# Reading the interface of a minibinder, edit by edit

The target is the spore protein YkvP/CgeB glycosyl transferase-like domain-containing protein from Bacteria candidate phyla.

Target sequence, possibly a single domain: MRWLIVLPFARPGLMGMDFAEELRALGRQVRTFAYRRDNPLYKNRGTKAAYQRWILRRLERVCLAWRPSVVLVIKGGPITPALIRRVKSRLDIAFVNFFPDNPLWMLPFEAIEAYDLFFTKERYAKRSLEQVGLRNLAYLPMYCVPGAHHPVTPTEAESRRWGAGVSFVGNRYPYRERFVRELLAYPVRVFGGGWASAPDRAVRAIAGPPVFGREKLLVYAASTVSLNHHHPMNDIVGVNTRTFELAGAGACQLVDLKEDLRSLSGRSSIFTWRIPTRRGRSARTPAGVPSPSTRCVTASRRCSRRSTSATGDARD

Starting minibinder: MTEEEKKEVIKVWNEVKELIHNASEEDREKLHDIMVEVFLEGIEKGMNPLEAFQLFKERLEKYLSR

Backbone model:
Amino acid sequence: MRWLIVLPFARPGLMGMDFAEELRALGRQVRTFAYRRDNPLYKNRGTKAAYQRWILRRLERVCLAWRPSVVLVIKGGPITPALIRRVKSRLDIAFVNFFPDNPLWMLPFEAIEAYDLFFTKERYAKRSLEQVGLRNLAYLPMYCVPGAHHPVTPTEAESRRWGAGVSFVGNRYPYRERFVRELLAYPVRVFGGGWASAPDRAVRAIAGPPVFGREKLLVYAASTVSLNHHHPMNDIVGVNTRTFELAGAGACQLVDLKEDLRSLSGRSSIFTWRIPTRRGRSARTPAGVPSPSTRCVTASRRCSRRSTSATGDARD
Amino acid sequence: MTEEEKKEVIKVWNEVKELIHNASEEDREKLHDIMVEVFLEGIEKGMNPLEAFQLFKERLEKYLSR
């Protein structure tokens, strides 16, 4: 059975590349197709549309020549219903999407409808789309890959370089900057794109560089608490990938409450916080930062095993 | 839902996406905050998809016409 995995980037450790690796380990023939490729033409508004038309023609040609049984699309904003219909008119092929965000505000209805099967981690989106009549949706939670997210033991020098009382790993967005500003009384460090150029000088002062691979794991291992703050538009009831990455890394995570965290309630590595709505501590300030505990380590191992099982549920 | 209701939801849905797509980079943060407020309100009130997207459109248009 031939698989074509269509994804934004074909870099090791990114979502979709892990599916390719697992399918190959199971003896499947797998090709990948990256539709962004870090290309300047994609980033320029004046040339983006022409580039997208060109890349979609290439994708169609790959489908017709390679003749995959399954096309698995990760996110896939540029993929059009017209392309899917043209390919399916000529091939007995399934188009499947795994969408790691909230499709309600990111995709037009027709683009969701065109897939044979559309996986979402966001049950709010699933329920809403089903009310409009879609029948091709299924729930699939986010996950982590144990080979990419696992415990590490930092050296003393590594702990000094990467350590923090409280850390956050992720790019700066306005909602994250607002949240981080409420935490500046604590020994916070933030790692990712956009922090060093943040509008607030106090936020710039706690900025570290973007971290990936082992450096990311070192930040988690050398931090007392690792923050996980869900995206208000992408994570309505569902949990993000960071929930599982921190668990896999053995981090003590402090995470905002989401409905789907309750279905994970057997995992003691996850501390939720609720901002009080009354006097005392500010509603914008988390109620303390817990000390690291043995519970965080034990639950991380259980979470990693369940995440691995979820990633092994490939379509046949 | 009736077929007419479904078509209306899809129409309003696409209009909302056009409003966001056409918005300036300067407005982007505020549009995001409005969308979060509407999602939270819709969840609390048990809104169906048509009600939620109509509220989106109404709130985004009000902001953009300031």
């Amino acid at each position: 059975m031939r698989w074509l995995i269509v994804l934004p980037f074909a870099r090791p450790g990114l979502m979709g590349m892990d599916f390719a690796e697992e399918l190959r380990a199971l003896g499947r023939q797998v090709r990948t197709f990256a539709y962004r490729r870090d290309n300047p033409l994609y980033k320029n508004r004046g040339t983006k549309a022409a580039y997208q038309r060109w890349i979609l023609r290439r994708l169609e040609r790959v489908c017709l020549a390679w003749r995959p049984s399954v096309v698995l699309v990760i996110k896939g904003g540029p993929i059009t219903p017209a392309l899917i219909r043209r390919v399916k008119s000529r091939l007995d092929i399934a188009f499947v999407n795994f969408f790691p965000d909230n499709p309600l505000w990111m995709l037009p209805f027709e683009a969701i409808e065109a897939y044979d099967l559309f996986f979402t981690k966001e049950r709010y989106a699933k329920r809403s789309l089903e009310q409009v009549g879609l029948r091709n949706l299924a729930y699939l939670p986010m996950y982590c890959v144990p080979g990419a997210h696992h415990p590490v033991t930092p050296t003393e020098a590594e702990s000094r370089r990467w350590g923090a009382g409280v850390s956050f790993v992720g790019n700066r967005y306005p909602y994250r900057e607002r949240f981080v500003r409420e935490l500046l009384a604590y020994p916070v460090r933030v790692f990712g794109g956009g922090w060093a150029s943040a509008p607030d000088r106090a936020v710039r002062a706690i900025a570290g560089p973007p971290v990936f691979g082992r450096e990311k794991l070192l930040v988690y291992a050398a931090s007392t608490v690792s923050l996980n703050h869900h995206h208000p538009m992408n994570d309505i009831v569902g949990v993000n990938t960071r929930t599982f990455e921190l668990a896999g890394a053995g981090a003590c995570q402090l995470v905002d409450l989401k409905e789907d965290l309750r279905s994970l309630s057997g995992r003691s590595s996850i501390f939720t916080w609720r901002i009080p709505t009354r006097r005392g501590r500010s509603a914008r300030t988390p109620a303390g930062v817990p000390s690291p505990s043995t519970r965080c380590v034990t639950a991380s191992r259980r979470c990693s095993r369940r995440s691995t099982s979820a990633t092994g549920d490939a379509r046949d | 839902m009736t077929e007419e209701e479904k078509k209306e939801v899809i129409k309003v849905w696409n209009e909302v996406k056009e409003l966001i797509h056409n918005a300036s980079e300067e407005d982007r943060e505020k549009l995001h905050d409005i969308m979060v407020e509407v999602f939270l309100e819709g969840i609390e009130k048990g809104m169906n998809p048509l009600e939620a997207f109509q509220l989106f459109k109404e709130r985004l248009e009000k902001y953009l016409s300031r």

Every structure and outcome here comes from a computed prediction, and none from a measurement.

## The binder's second helix

If the D33F variant were made, would it be expected to lose grip on the target? Yes, its predicted grip loosens. The binder's Asp33, on the second helix, forms a salt bridge with the target's Arg178. Phenylalanine replaces that negative charge with a bulky, neutral ring, and the variant can no longer be placed on the target with confidence. The missing charge pair is a likely cause, though the added bulk may also matter. The starting design remains the reference, the best design so far and the one that receives the next edit.

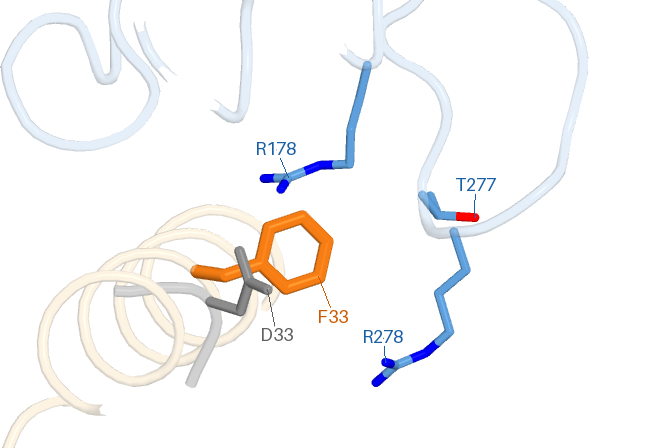
D33F is shown with the target's Arg178, Thr277 and Arg278, with the old side chain in gray, the new one in orange and target residues in blue. Each close-up shows one of several predicted models, with close polar atoms joined by dashes; a bond that most other predictions lack is treated as absent in the text.

Do H32Y and M35L together make this binder stickier to the target? No, it is predicted to be less sticky. In the reference, the binder's His32 and Met35 both rest against the target's Met233, and Met35 also reaches the target's Trp105. A larger ring at position 32 and a branched chain at position 35 may fit this surface poorly. The variant has no reliable modelled arrangement, however, and we cannot tell which edit is responsible. Neither is kept.

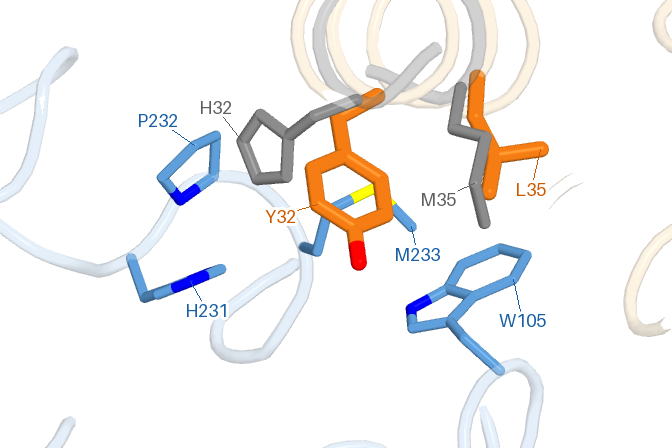
H32Y and M35L are shown with the target's Trp105, His231, Pro232 and Met233.

## The first helix and the target loop it faces

Relative to the reference, is the W13G variant a tighter or a looser binder? Looser, by prediction. The binder's Trp13 nestles against the target's Leu104, Phe109, Ile112 and Leu129, and hydrogen bonds to the target backbone at Leu104 and Leu107. Glycine has no side chain to fill that space, and it tends to destabilize helices as well. Either effect could explain why the binder's position becomes uncertain. Trp13 stays in the reference.

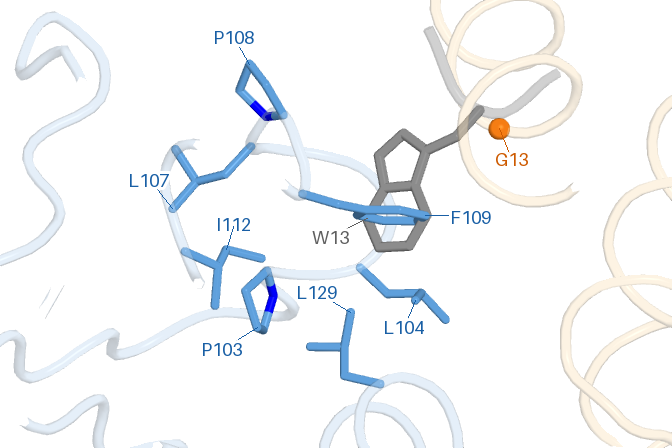
W13G is shown among target residues including Leu104, Leu107, Phe109, Ile112 and Leu129.

Is the K17Y variant worse at binding than the reference? No, it is predicted to be better. The binder's Lys17 hydrogen bonds to the backbone of the target's Leu104 and leans on its Trp105 and Leu107. Tyr17 gives up that bond and lies along the target's Met106, Leu107 and Pro108, a nonpolar stretch that plausibly suits a ring better than a charged chain.

Nearby binder residues join in: Asn14 hydrogen bonds to the backbone of the target's Phe109, while Ile20 and His21 meet the target's Trp105 and Met106, respectively. K17Y is carried forward.

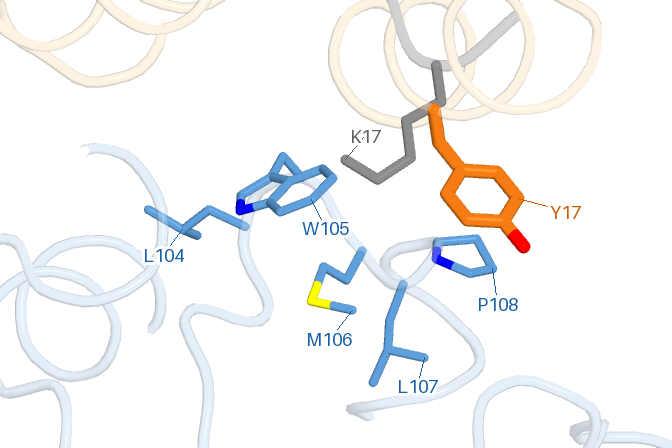
K17Y is shown beside the target loop from Leu104 to Pro108.

Would the I10Q variant lose grip on the target? Yes, its computed grip loosens. The binder's Ile10 sits against the target's Phe109. Gln10 keeps that contact, but a polar amide is probably a poorer partner for the ring than a hydrocarbon. Farther along the helix, the binder's His21 also loses touch with the target's Met106. The edit is dropped.

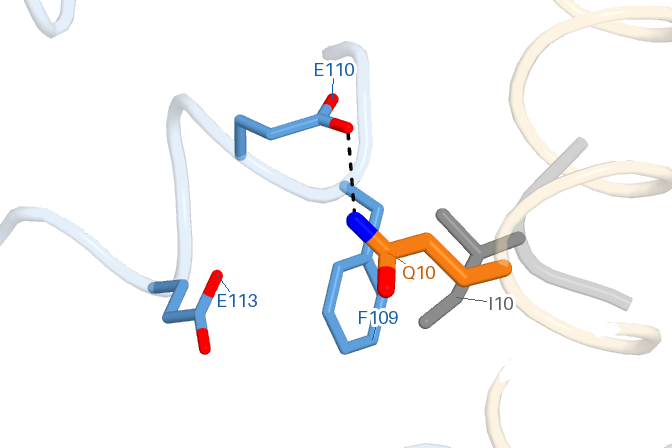
I10Q is shown with the target's Phe109, Glu110 and Glu113.

Does I10M, at the same position, make the binder stickier? No, this too is predicted to be less sticky. Met10 still touches the target's Phe109, so the contacts alone do not explain the loss. Nor can polarity account for both results, since methionine is nonpolar. Both replacements are longer and more flexible than isoleucine, which suggests that a compact, branched shape matters here. The reference keeps Ile10.

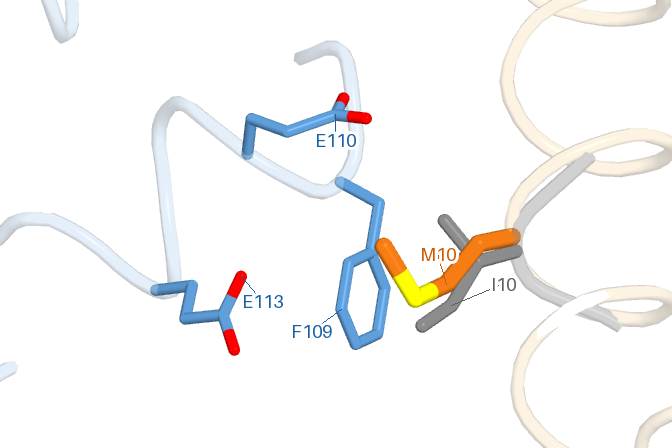
I10M is shown beside the target's Phe109, Glu110 and Glu113.

## Across the first two helices

Is a variant carrying both Y17M and D33Q a tighter or a looser binder than the reference? Far looser, according to the prediction. It gives up the ring that lies along the target's Met106, Leu107 and Pro108, as well as the charge that pairs with the target's Arg178, and no dependable arrangement of the complex emerges. The earlier trials at these positions make both losses plausible causes, but this trial cannot divide the blame. Both edits are discarded.

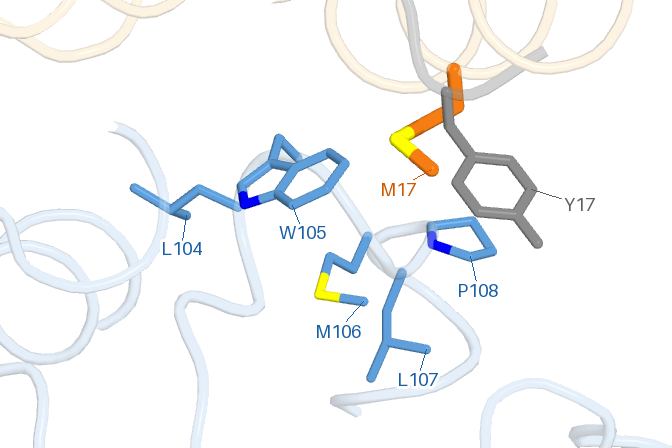
Y17M is shown with the target's Leu104, Trp105, Met106, Leu107 and Pro108.

Does the E37H variant bind worse than the reference? No, their predicted binding is comparable. Neither Glu37 nor His37 on the binder holds a lasting contact with the target, which may be why removing the charge matters so little. The binder's Ile20 slips away from the target's Trp105 without evident cost. The reference is unchanged.

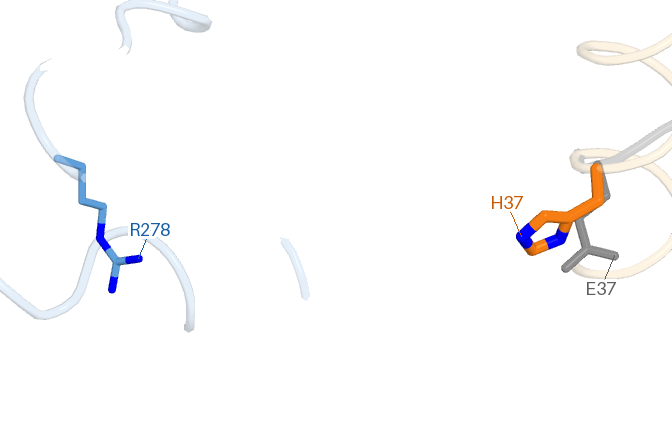
E37H is shown with the target's Arg278.

If we made the E29D variant, would its grip loosen? No, its grip is expected to stay about the same. The binder's Glu29 touches the target's Pro174 and forms a salt bridge with the target's Arg178. Aspartate, one carbon shorter, keeps the proline contact but loses the bridge. That bridge appears dispensable, perhaps because the binder's Asp33 already pairs with the same arginine. The edit is not carried forward.

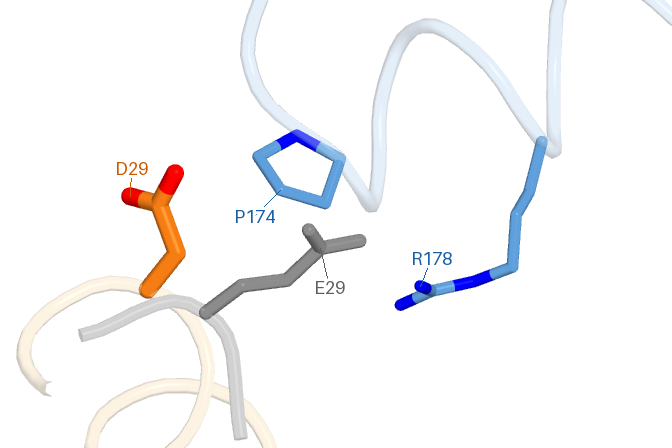
E29D is shown with the target's Pro174 and Arg178.

Does M35S make the binder stickier to the target? Yes, it is modelled as stickier. In the current reference, the binder's Met35 contacts the target's Met233, whereas Ser35 contacts the target's Trp105. Trading one partner for another does not by itself explain the gain. One possibility is that a small side chain lets the second helix settle more comfortably against the target. M35S joins the reference.

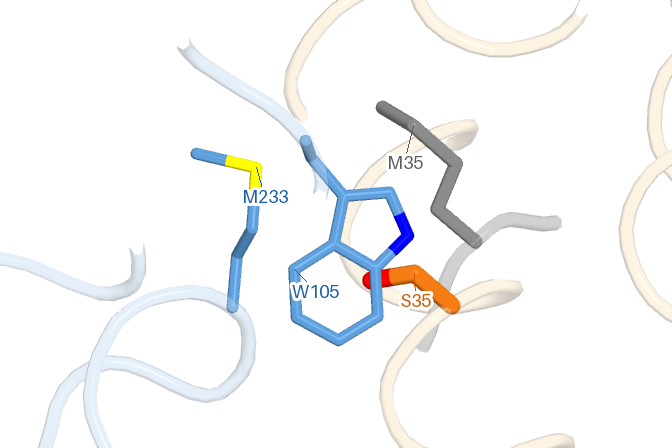
M35S is shown with the target's Trp105 and Met233.

With W13F and V36A together, is binding tighter or looser than in the reference? Tighter, the prediction says. The binder's Phe13 loses tryptophan's hydrogen bonds to the target backbone and its contact with the target's Ile112. It still meets the target's Leu104, Pro108, Phe109 and Leu129, and adds Trp105. On the second helix, Ala36 touches the target's Pro232 just as Val36 does, and elsewhere the binder's Val16 and Phe53 now reach the target's Trp105.

Both edits trim bulk, which may let the surfaces fit more closely, but neither can be credited alone. Set beside W13G, the result suggests that position 13 needs a sizeable nonpolar side chain more than it needs hydrogen bonds. Both edits are carried forward.

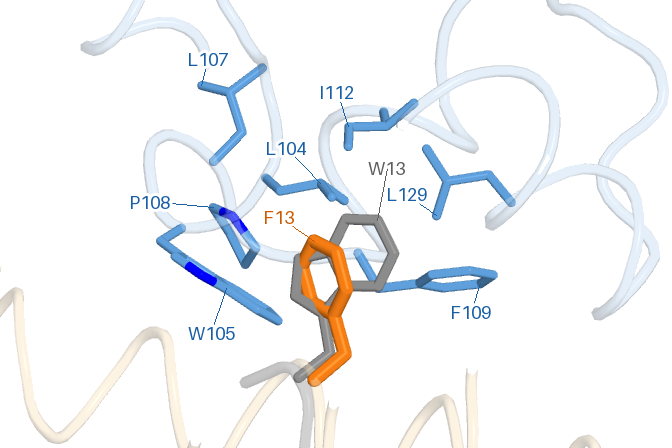
W13F is shown among target residues including Leu104, Trp105, Pro108, Phe109, Ile112 and Leu129.

## Around the rim of the interface

Is the A23I variant worse at binding than the reference? No, the two are computed to be comparable. Position 23 lies in a binder loop, where neither alanine nor isoleucine consistently reaches the target. The binder's Leu31 picks up a contact with the target's Met233, to no clear benefit. The added nonpolar surface seems to have nothing to rest on, and Ala23 stays.

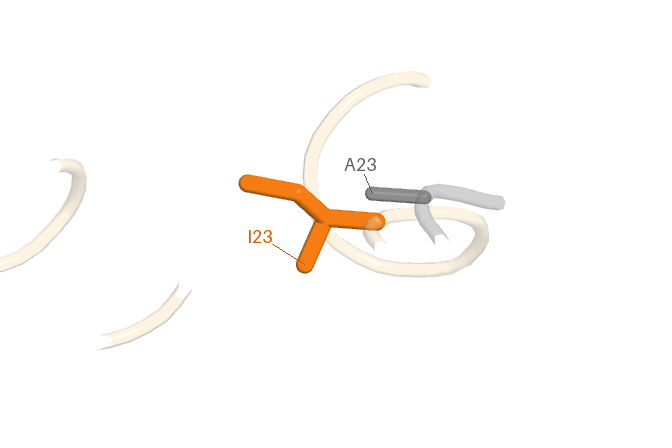
A23I is shown with no target residue near enough to be drawn.

Would I43E cost the binder some of its grip? Yes, its predicted grip loosens greatly. The binder's Ile43, on the second helix, lies against the target's Tyr124. Glu43 finds no stable partner on the target, and the binder's Phe13 also parts from the target's Trp105. A carboxylate is costly to pull out of water, so it probably suits this aromatic neighbor badly. The edit is rejected.

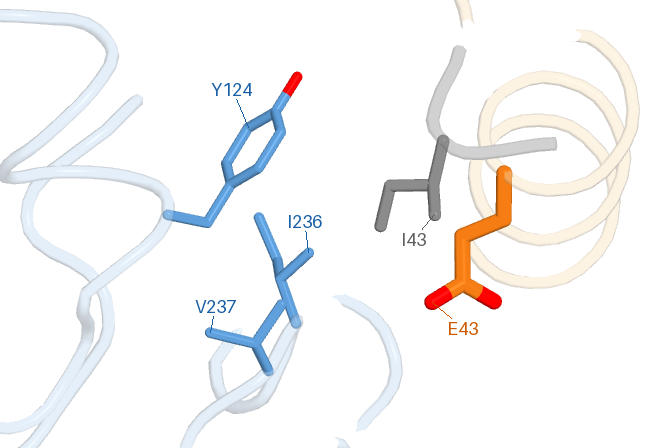
I43E is shown with the target's Tyr124, Ile236 and Val237.

Does V9L give a stickier binder? Yes, stickier by prediction. On the binder's first helix, Leu9 meets the target's Val132 as Val9 does, but the surrounding contacts shift. The binder's Met1 reaches the target's Gln131, and the binder's Phe13 exchanges the target's Trp105, Pro108 and Phe109 for Ser128 and Val132. Leucine's longer reach may seat the binder better against this target helix, and its greater tendency to form helices could also help. V9L is carried forward.

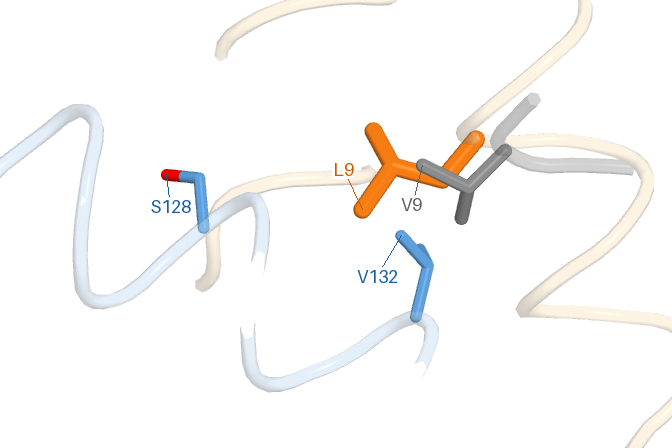
V9L is shown with the target's Ser128 and Val132.

Relative to the reference, does the L31A variant bind more tightly or more loosely? Neither; its predicted affinity roughly matches. The binder's Leu31, on the second helix, only grazes the target's Met233, and Ala31 does the same, so there is probably little to lose. A new contact between the binder's Phe53 and the target's Tyr124 brings no clear advantage. The reference keeps Leu31.

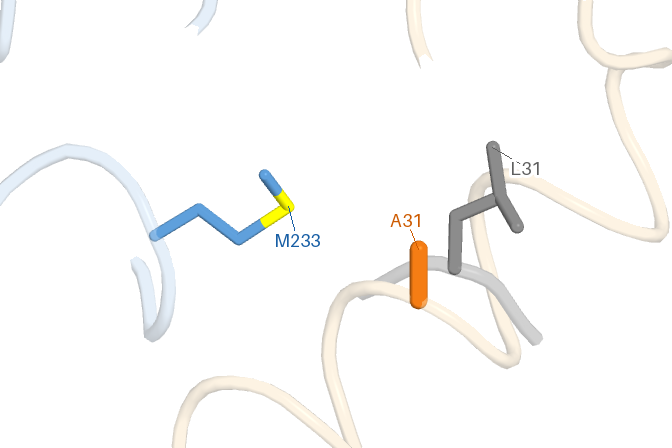
L31A is shown with the target's Met233.

## The interface as a whole

The best design carries V9L, W13F, K17Y, M35S and V36A. It is predicted to bind far better than the starting design, and its interface is modelled with confidence.

Its sequence: MTEEEKKELIKVFNEVYELIHNASEEDREKLHDISAEVFLEGIEKGMNPLEAFQLFKERLEKYLSR

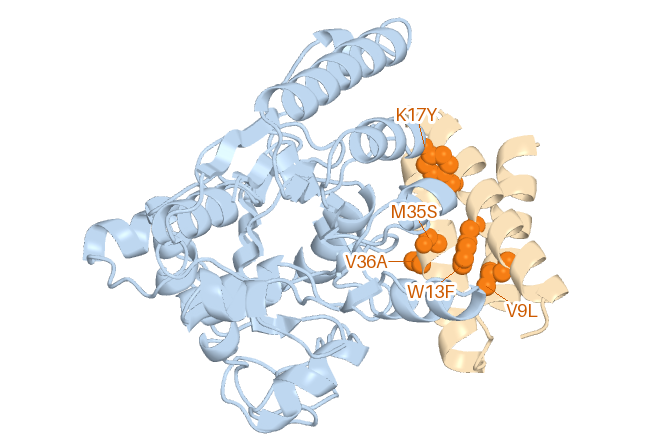
The whole final complex is shown with the target in pale blue, the binder in pale orange and the side chains that differ from the start as orange spheres.

So what does this target want from a binder? Along the first helix, the predictions favor nonpolar and aromatic side chains of particular shapes. Leucine at position 9 meets the target's Val132, isoleucine at 10 its Phe109 and Val132, and tyrosine at 17 its loop from Met106 to Pro108. At 13 they favor an aromatic ring, which in the best design lies against the target's Leu104, Ser128, Leu129 and Val132.

On the second helix, they favor aspartate at 33, opposite the target's Arg178, and a small residue at 35, where serine ends up hydrogen bonding to the backbone of the target's Pro232 and touching its Met233. Alanine at 36 is supported only in company with Phe13. Isoleucine is much preferred to glutamate at 43, although it is not among the final design's steady contacts. The binder's His32, Phe39, Pro49 and Phe53 also line the interface, but no trial isolates their contributions.

The predictions argue against glycine at binder position 13, long flexible chains at 10, a negative charge at 43 and, most likely, removing the charge at 33. The edits tried at 23, 29, 31 and 37 make little difference, even where a salt bridge is lost. What the predictions appear to favor most is a good fit to the target's nonpolar surface, which can call for a smaller side chain as readily as a larger one.